Reshaping a minibinder for a Streptomyces Knr4/Smi1-like protein

The target is a Knr4/Smi1-like domain-containing protein from Streptomyces: MNETEQLLEQVTARARDAVREHGKPRPAPLADGETDRTESALGFALPPLLAALYTRVGDGGFGPEYGLLPLRQAIAAYEAGRSSDWGWPEGVLPIADLGCAMSACVDCRSETARMLLFEPNPGDPDLAWYHLSPSLADWLRDWLDGTGWFREEWDEDETDAGPWAEFSSRI

The starting design is a 72-residue minibinder: DEKEKEDDEEIYELIEEIYELINELPKKTKDNFEDIFFKFFEKFFKTNSPKDTYDFLKTQKRYLKWALKREQ

The site on the target is built mostly from loops and short stretches of strand. Tyr66, the run from Leu98 to Met102, Leu117, Tyr130 and Trp149 offer nonpolar surface, while Glu65, Glu119, Glu152 and Glu156 supply negative charge. The binder meets them with its second and third helices. Every structure here is a computed model, and every verdict on binding is calculated rather than measured. Each mutant is made from the running best, initially the starting design, and only improvements are carried forward.

The substitution p.Thr59Tyr, in the third helix, yields a binder predicted to grip the target about as firmly as the running best. Threonine only grazes the target's Glu65, whereas tyrosine rests against it and reaches Phe150. The added contact brings no clear benefit, so threonine stays.

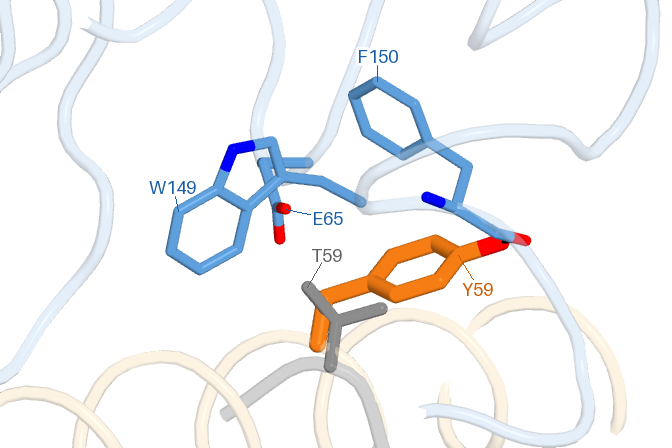
The p.Thr59Tyr substitution, with the old side chain in gray, the new one in orange, and target Glu65, Trp149 and Phe150 in blue. The close-ups each come from a single predicted structure, whose polar contacts are dashed; a bond that most other predictions lack is treated as absent in the text.

Against the running best, the p.Phe56Leu variant roughly ties on predicted affinity. This third-helix phenylalanine lies against target Glu65 and Tyr66, and leucine keeps only the Tyr66 contact. An aromatic ring seems dispensable here, but the change is not kept.

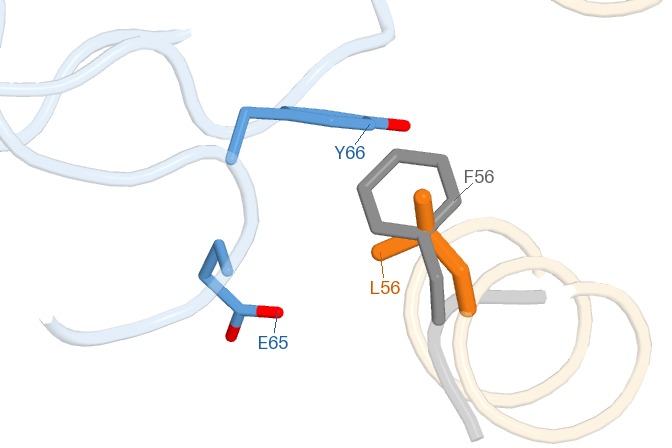
The p.Phe56Leu substitution beside target Glu65 and Tyr66.

When p.Asp52Ala is introduced into the third helix, modelled binding holds steady. Alanine gives up aspartate's hydrogen bond to target His22, while binder Lys69 gains one to the backbone of target Glu156. Either the lost bond matters little or the new one offsets it.

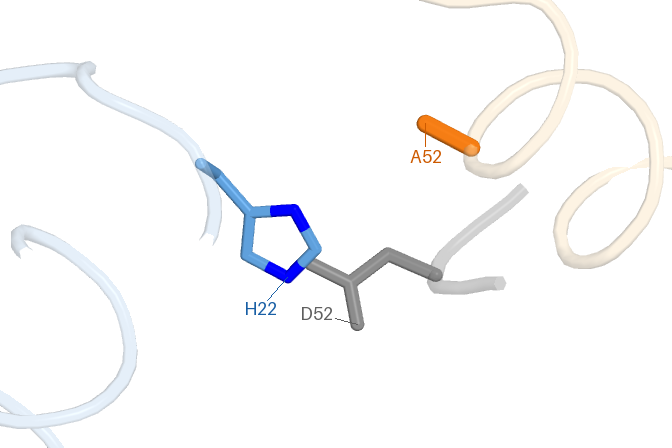
The p.Asp52Ala substitution beside target His22.

Together, p.Phe40Met and p.Asn48Arg are expected to leave affinity about intact. In the second helix, methionine takes over phenylalanine's contact with target Tyr66. In the binder's loop, asparagine only brushes target Lys24, and arginine puts a like charge near it. Their separate effects are unknown, and neither is kept.

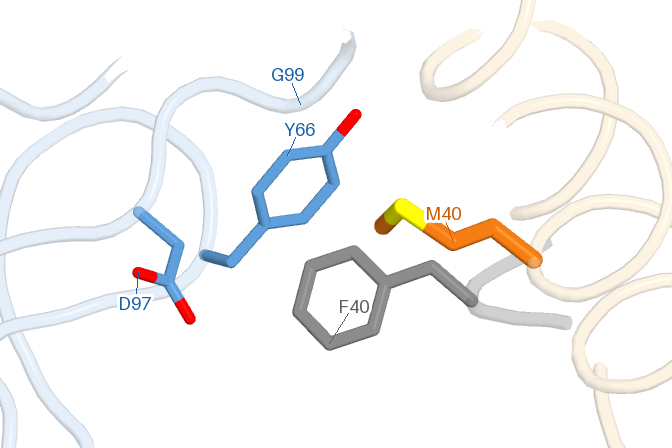
The p.Phe40Met substitution with target Tyr66, Asp97 and Gly99.

Near the end of the third helix, p.Arg70Lys improves predicted binding. Arginine forms a salt bridge with target Glu119, hydrogen-bonds to Tyr130 and touches Pro122, while lysine in this model simply lies against Glu119 and Tyr130. These local contacts do not explain the gain. Farther away, binder Phe56 gains a backbone hydrogen bond to target Tyr66 and binder Thr59 settles against the same ring, so the helix may sit better overall. Lys70 joins the running best.

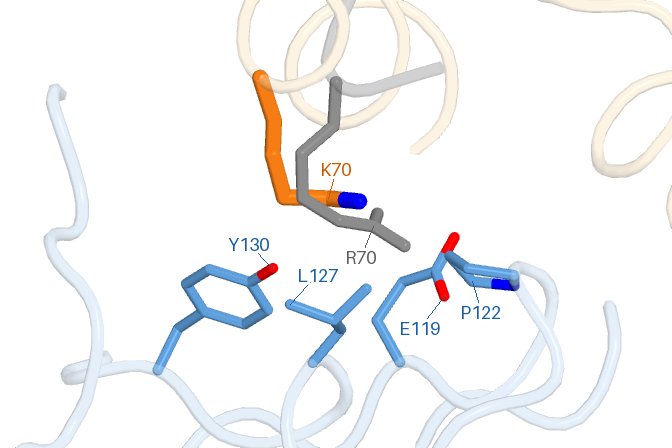
The p.Arg70Lys substitution with target Glu119, Pro122 and Tyr130.

It would seem that p.Thr29Ser with p.Gln60Glu leaves predicted affinity higher. In the second helix, residue 29 only skims target Asn121 and Pro122 before and after. In the third, glutamine hydrogen-bonds to the backbone of target Leu98 and Cys100. Glutamate keeps the Cys100 bond and trades the other for one to target Tyr66, whose hydroxyl is a natural partner for a carboxylate. That is a plausible source of the gain, but neither substitution is tested alone. Both are carried forward.

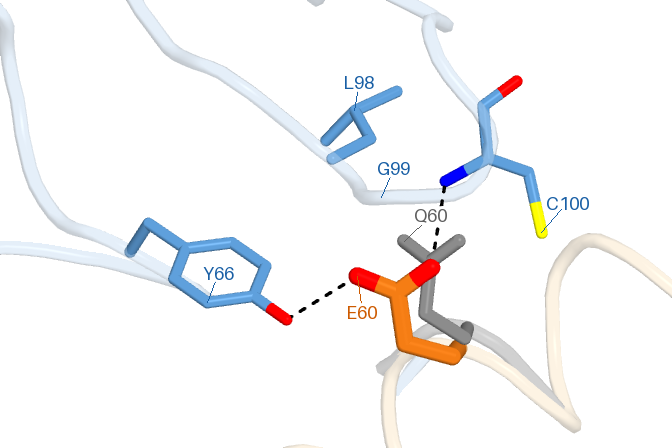
The p.Gln60Glu substitution with target Tyr66, Leu98, Gly99 and Cys100.

The substitution p.Tyr63Lys yields a binder predicted to grip far less firmly than the running best. This third-helix tyrosine hydrogen-bonds to target Glu65 and nestles among Leu98, Cys100, Met102, Leu117 and Trp149. With lysine, the binder cannot be placed reliably, so its new contacts are unknown. A flexible, charged chain is probably a poor replacement for a ring in such nonpolar surroundings.

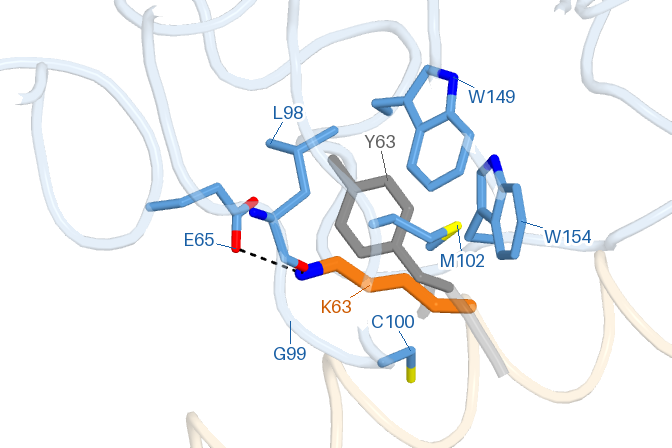
The p.Tyr63Lys substitution with target Glu65, Leu98, Met102 and Trp149.

Against the running best, the p.Glu71Met variant loses on computed affinity. Glutamate, near the binder's C-terminus, hardly reaches target Pro122, and methionine finds no lasting partner. The cost may be indirect: binder Asn32 loses its hydrogen bond to the backbone of target Asn121, and binder Ile36 loses touch with target Cys100 and Ala101.

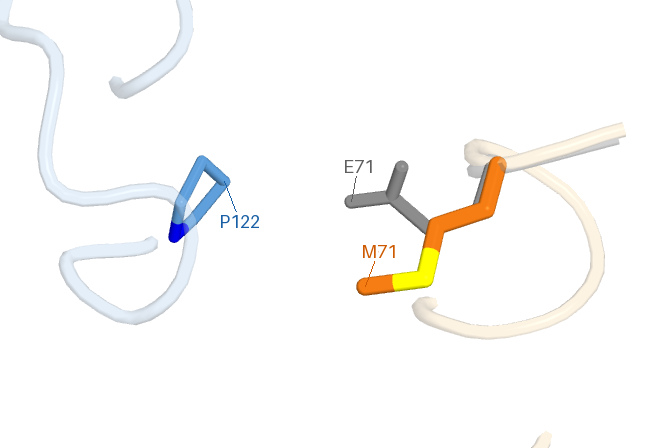
The p.Glu71Met substitution near target Pro122.

When p.Phe56Met is introduced into the running best, predicted binding improves. Methionine keeps phenylalanine's contact with target Tyr66, and its backbone regains a hydrogen bond to that residue. Binder Phe33 and Phe40 also meet target Met102 and Tyr66, respectively, although some contacts with target Cys100 lapse. Leucine only tied in an earlier background, so methionine's unbranched, flexible chain may be what helps. Met56 is kept.

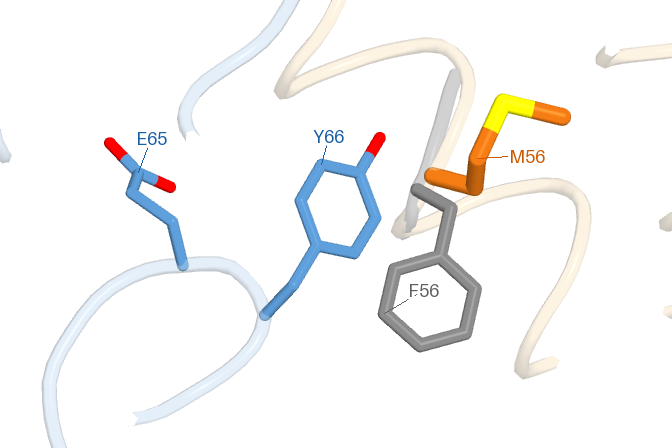
The p.Phe56Met substitution beside target Glu65 and Tyr66.

In the binder's third helix, p.Lys58Tyr is expected to lower affinity. Lysine's salt bridge with target Glu152 gives way to a hydrogen bond to that residue's backbone. Binder Lys65 picks up a salt bridge with target Glu156, but binder Thr59 leaves target Tyr66. Positive charge seems to suit this acidic spot better than a neutral ring.

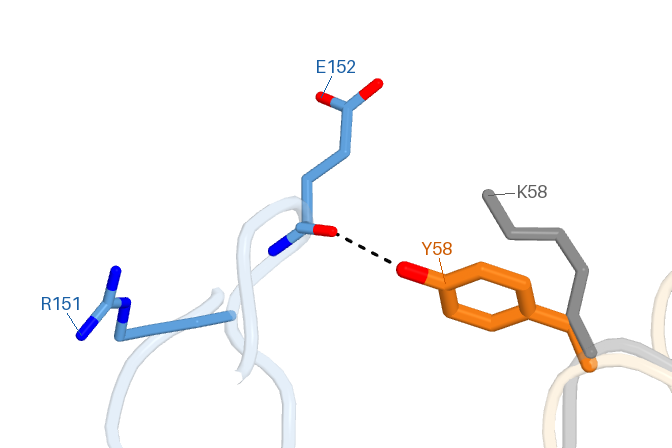
The p.Lys58Tyr substitution with target Arg151 and Glu152.

Combining p.Glu60Pro with p.Lys70Leu greatly weakens predicted binding. Proline loses glutamate's hydrogen bonds to target Tyr66 and Cys100, and it tends to distort helices. Leucine still touches target Tyr130 but cannot make the salt bridge with Glu119 that lysine forms in the running best. Polar links to target His22, Lys24 and Glu152 also vanish, suggesting a broad disturbance that cannot be pinned on either substitution.

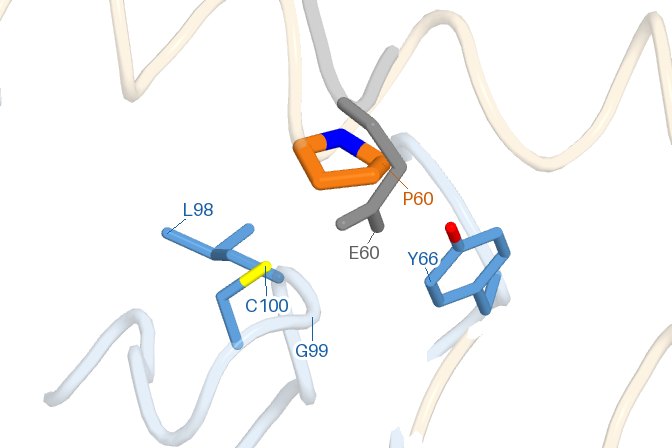
The p.Glu60Pro substitution with target Tyr66, Leu98, Gly99 and Cys100.

It would seem that p.Ile36Gln, in the second helix, leaves modelled affinity higher. Isoleucine leans on target Ala101. Glutamine keeps that contact, extends to Cys100 and hydrogen-bonds to its backbone. The likely lesson is that exposed backbone offers a polar side chain something a hydrocarbon cannot use. Gln36 enters the running best.

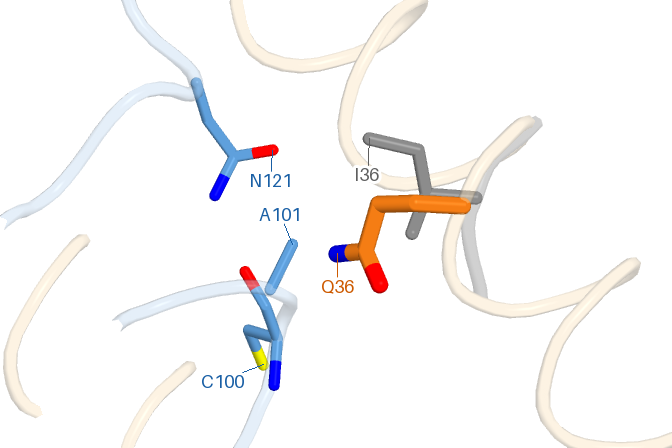
The p.Ile36Gln substitution with target Cys100, Ala101 and Asn121.

Pairing p.Phe33Val with p.Ala67Ile yields a binder predicted to hold on about as firmly as the running best. On the second helix, valine keeps phenylalanine's contact with target Asn121 but loses Cys100 and Met102. On the third, isoleucine reaches both of those and Glu119, where alanine made only glancing contact. One side chain may fill the space the other vacates. Neither is kept.

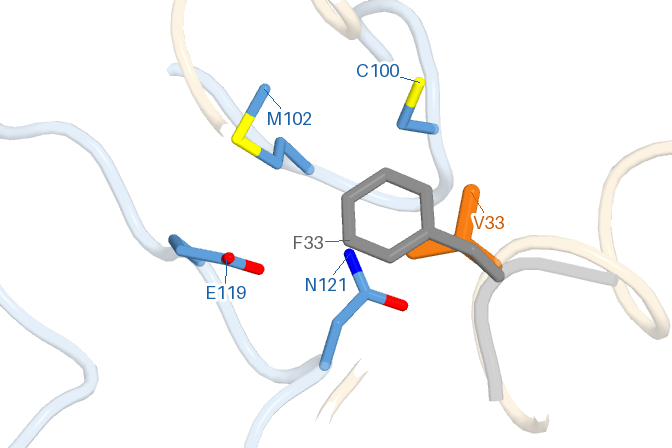
The p.Phe33Val substitution with target Cys100, Met102, Glu119 and Asn121.

Against the running best, the mutant carrying p.Glu60Ile and p.Lys70Ala loses on predicted affinity. Isoleucine still sits against target Gly99 and Cys100 but lacks glutamate's hydrogen bonds. Alanine is too short to replace lysine at target Glu119 and Tyr130, and binder Lys58 loses its salt bridge as well. The missing polar contacts are a likely cause, though each substitution's share is unknown.

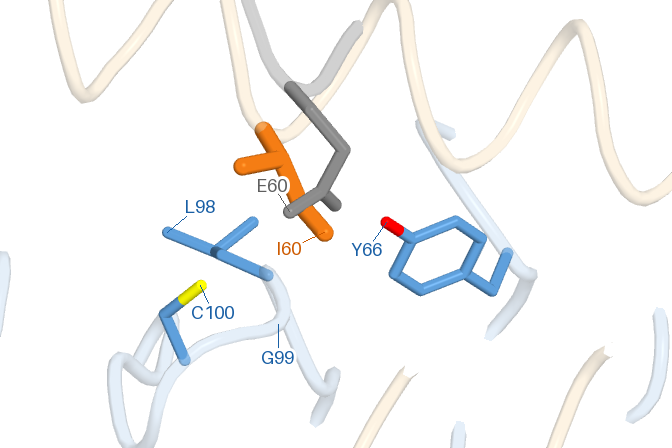
The p.Glu60Ile substitution with target Tyr66, Leu98, Gly99 and Cys100.

When p.Asn48Tyr and p.Tyr63Asp are introduced together, computed binding declines sharply. The binder's loop asparagine by now hydrogen-bonds to target Lys24, which tyrosine merely touches. At position 63, aspartate hydrogen-bonds to target Trp149 but abandons most of the ring's nonpolar contacts and brings negative charge close to target Glu65. Both poor filling and repulsion may contribute.

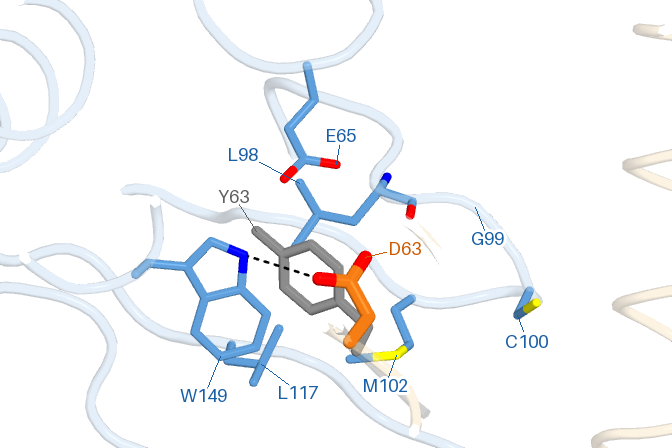
The p.Tyr63Asp substitution with target Glu65, Leu98, Met102 and Trp149.

On its own, p.Asn48Tyr is expected to lower affinity. The hydrogen bond to target Lys24 disappears, and tyrosine finds no stable contact. A new salt bridge from binder Asp52 to that lysine apparently fails to compensate. The drop is smaller than in the double mutant, which suggests that p.Tyr63Asp adds damage of its own.

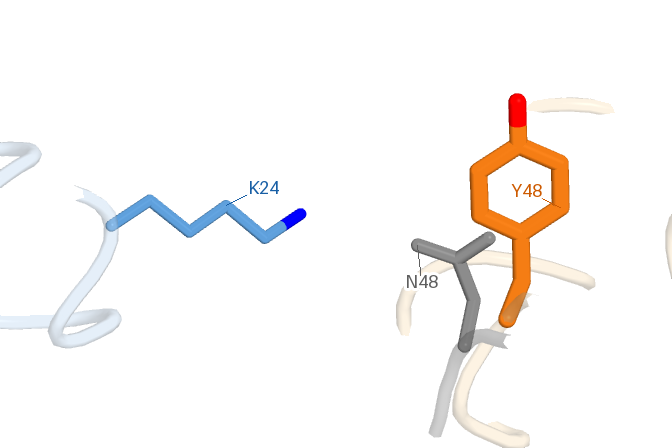
The p.Asn48Tyr substitution near target Lys24.

In the third helix, p.Glu60Phe together with p.Trp66Phe severely weakens predicted binding. Phe60 touches target Cys100 and bonds to Tyr66 through its backbone, but its side chain cannot make glutamate's hydrogen bonds. Phe66 retains much of tryptophan's footprint yet falls short of target Trp154 and Ala161. Binder Asn32 also lets go of target Asn121. Either substitution, or both, could be responsible.

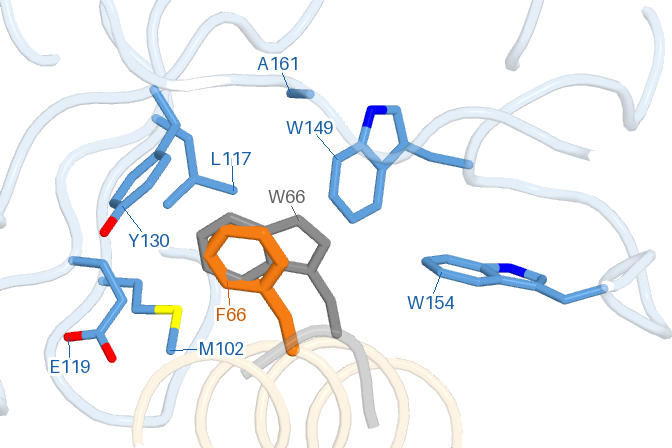
The p.Trp66Phe substitution with target Tyr130, Trp149, Trp154 and Ala161.

The best design overall carries p.Thr29Ser, p.Ile36Gln, p.Phe56Met, p.Gln60Glu and p.Arg70Lys. It is predicted to bind far better than the start, and its interface is modelled with confidence. Its sequence is: DEKEKEDDEEIYELIEEIYELINELPKKSKDNFEDQFFKFFEKFFKTNSPKDTYDMLKTEKRYLKWALKKEQ

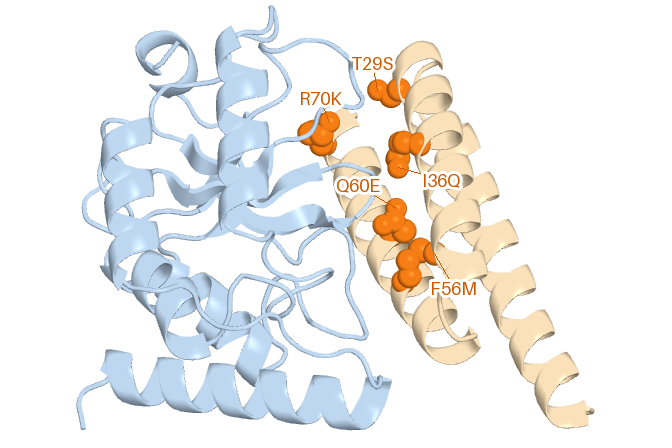
The final complex, with the target in pale blue, the binder in pale orange and the side chains that differ from the start as orange spheres.

For this target, the predictions favor a binder whose third helix lays large aromatic side chains on the nonpolar surface around target Met102 and Trp149. The evidence is clearest for binder Tyr63, which also hydrogen-bonds to target Glu65. Binder Trp66 covers a broad neighboring patch, although it is changed only as part of a pair. A flexible methionine at binder position 56 suits target Tyr66.

Around that core, the models favor well-placed polar groups on the binder: Gln36 and Glu60 for the backbone of target Cys100, Asn48 for target Lys24, and lysines at 58 and 70 for target Glu152 and Glu119. The case for Glu60 rests on paired substitutions. Binder positions 52 and 59 tolerate the changes tried, as do 33, 40 and 67 within their pairs. The predictions argue against lysine or aspartate at 63, tyrosine at 48 or 58, methionine at 71, and combinations that make position 60 nonpolar while removing the charge at 70 or shrinking the ring at 66.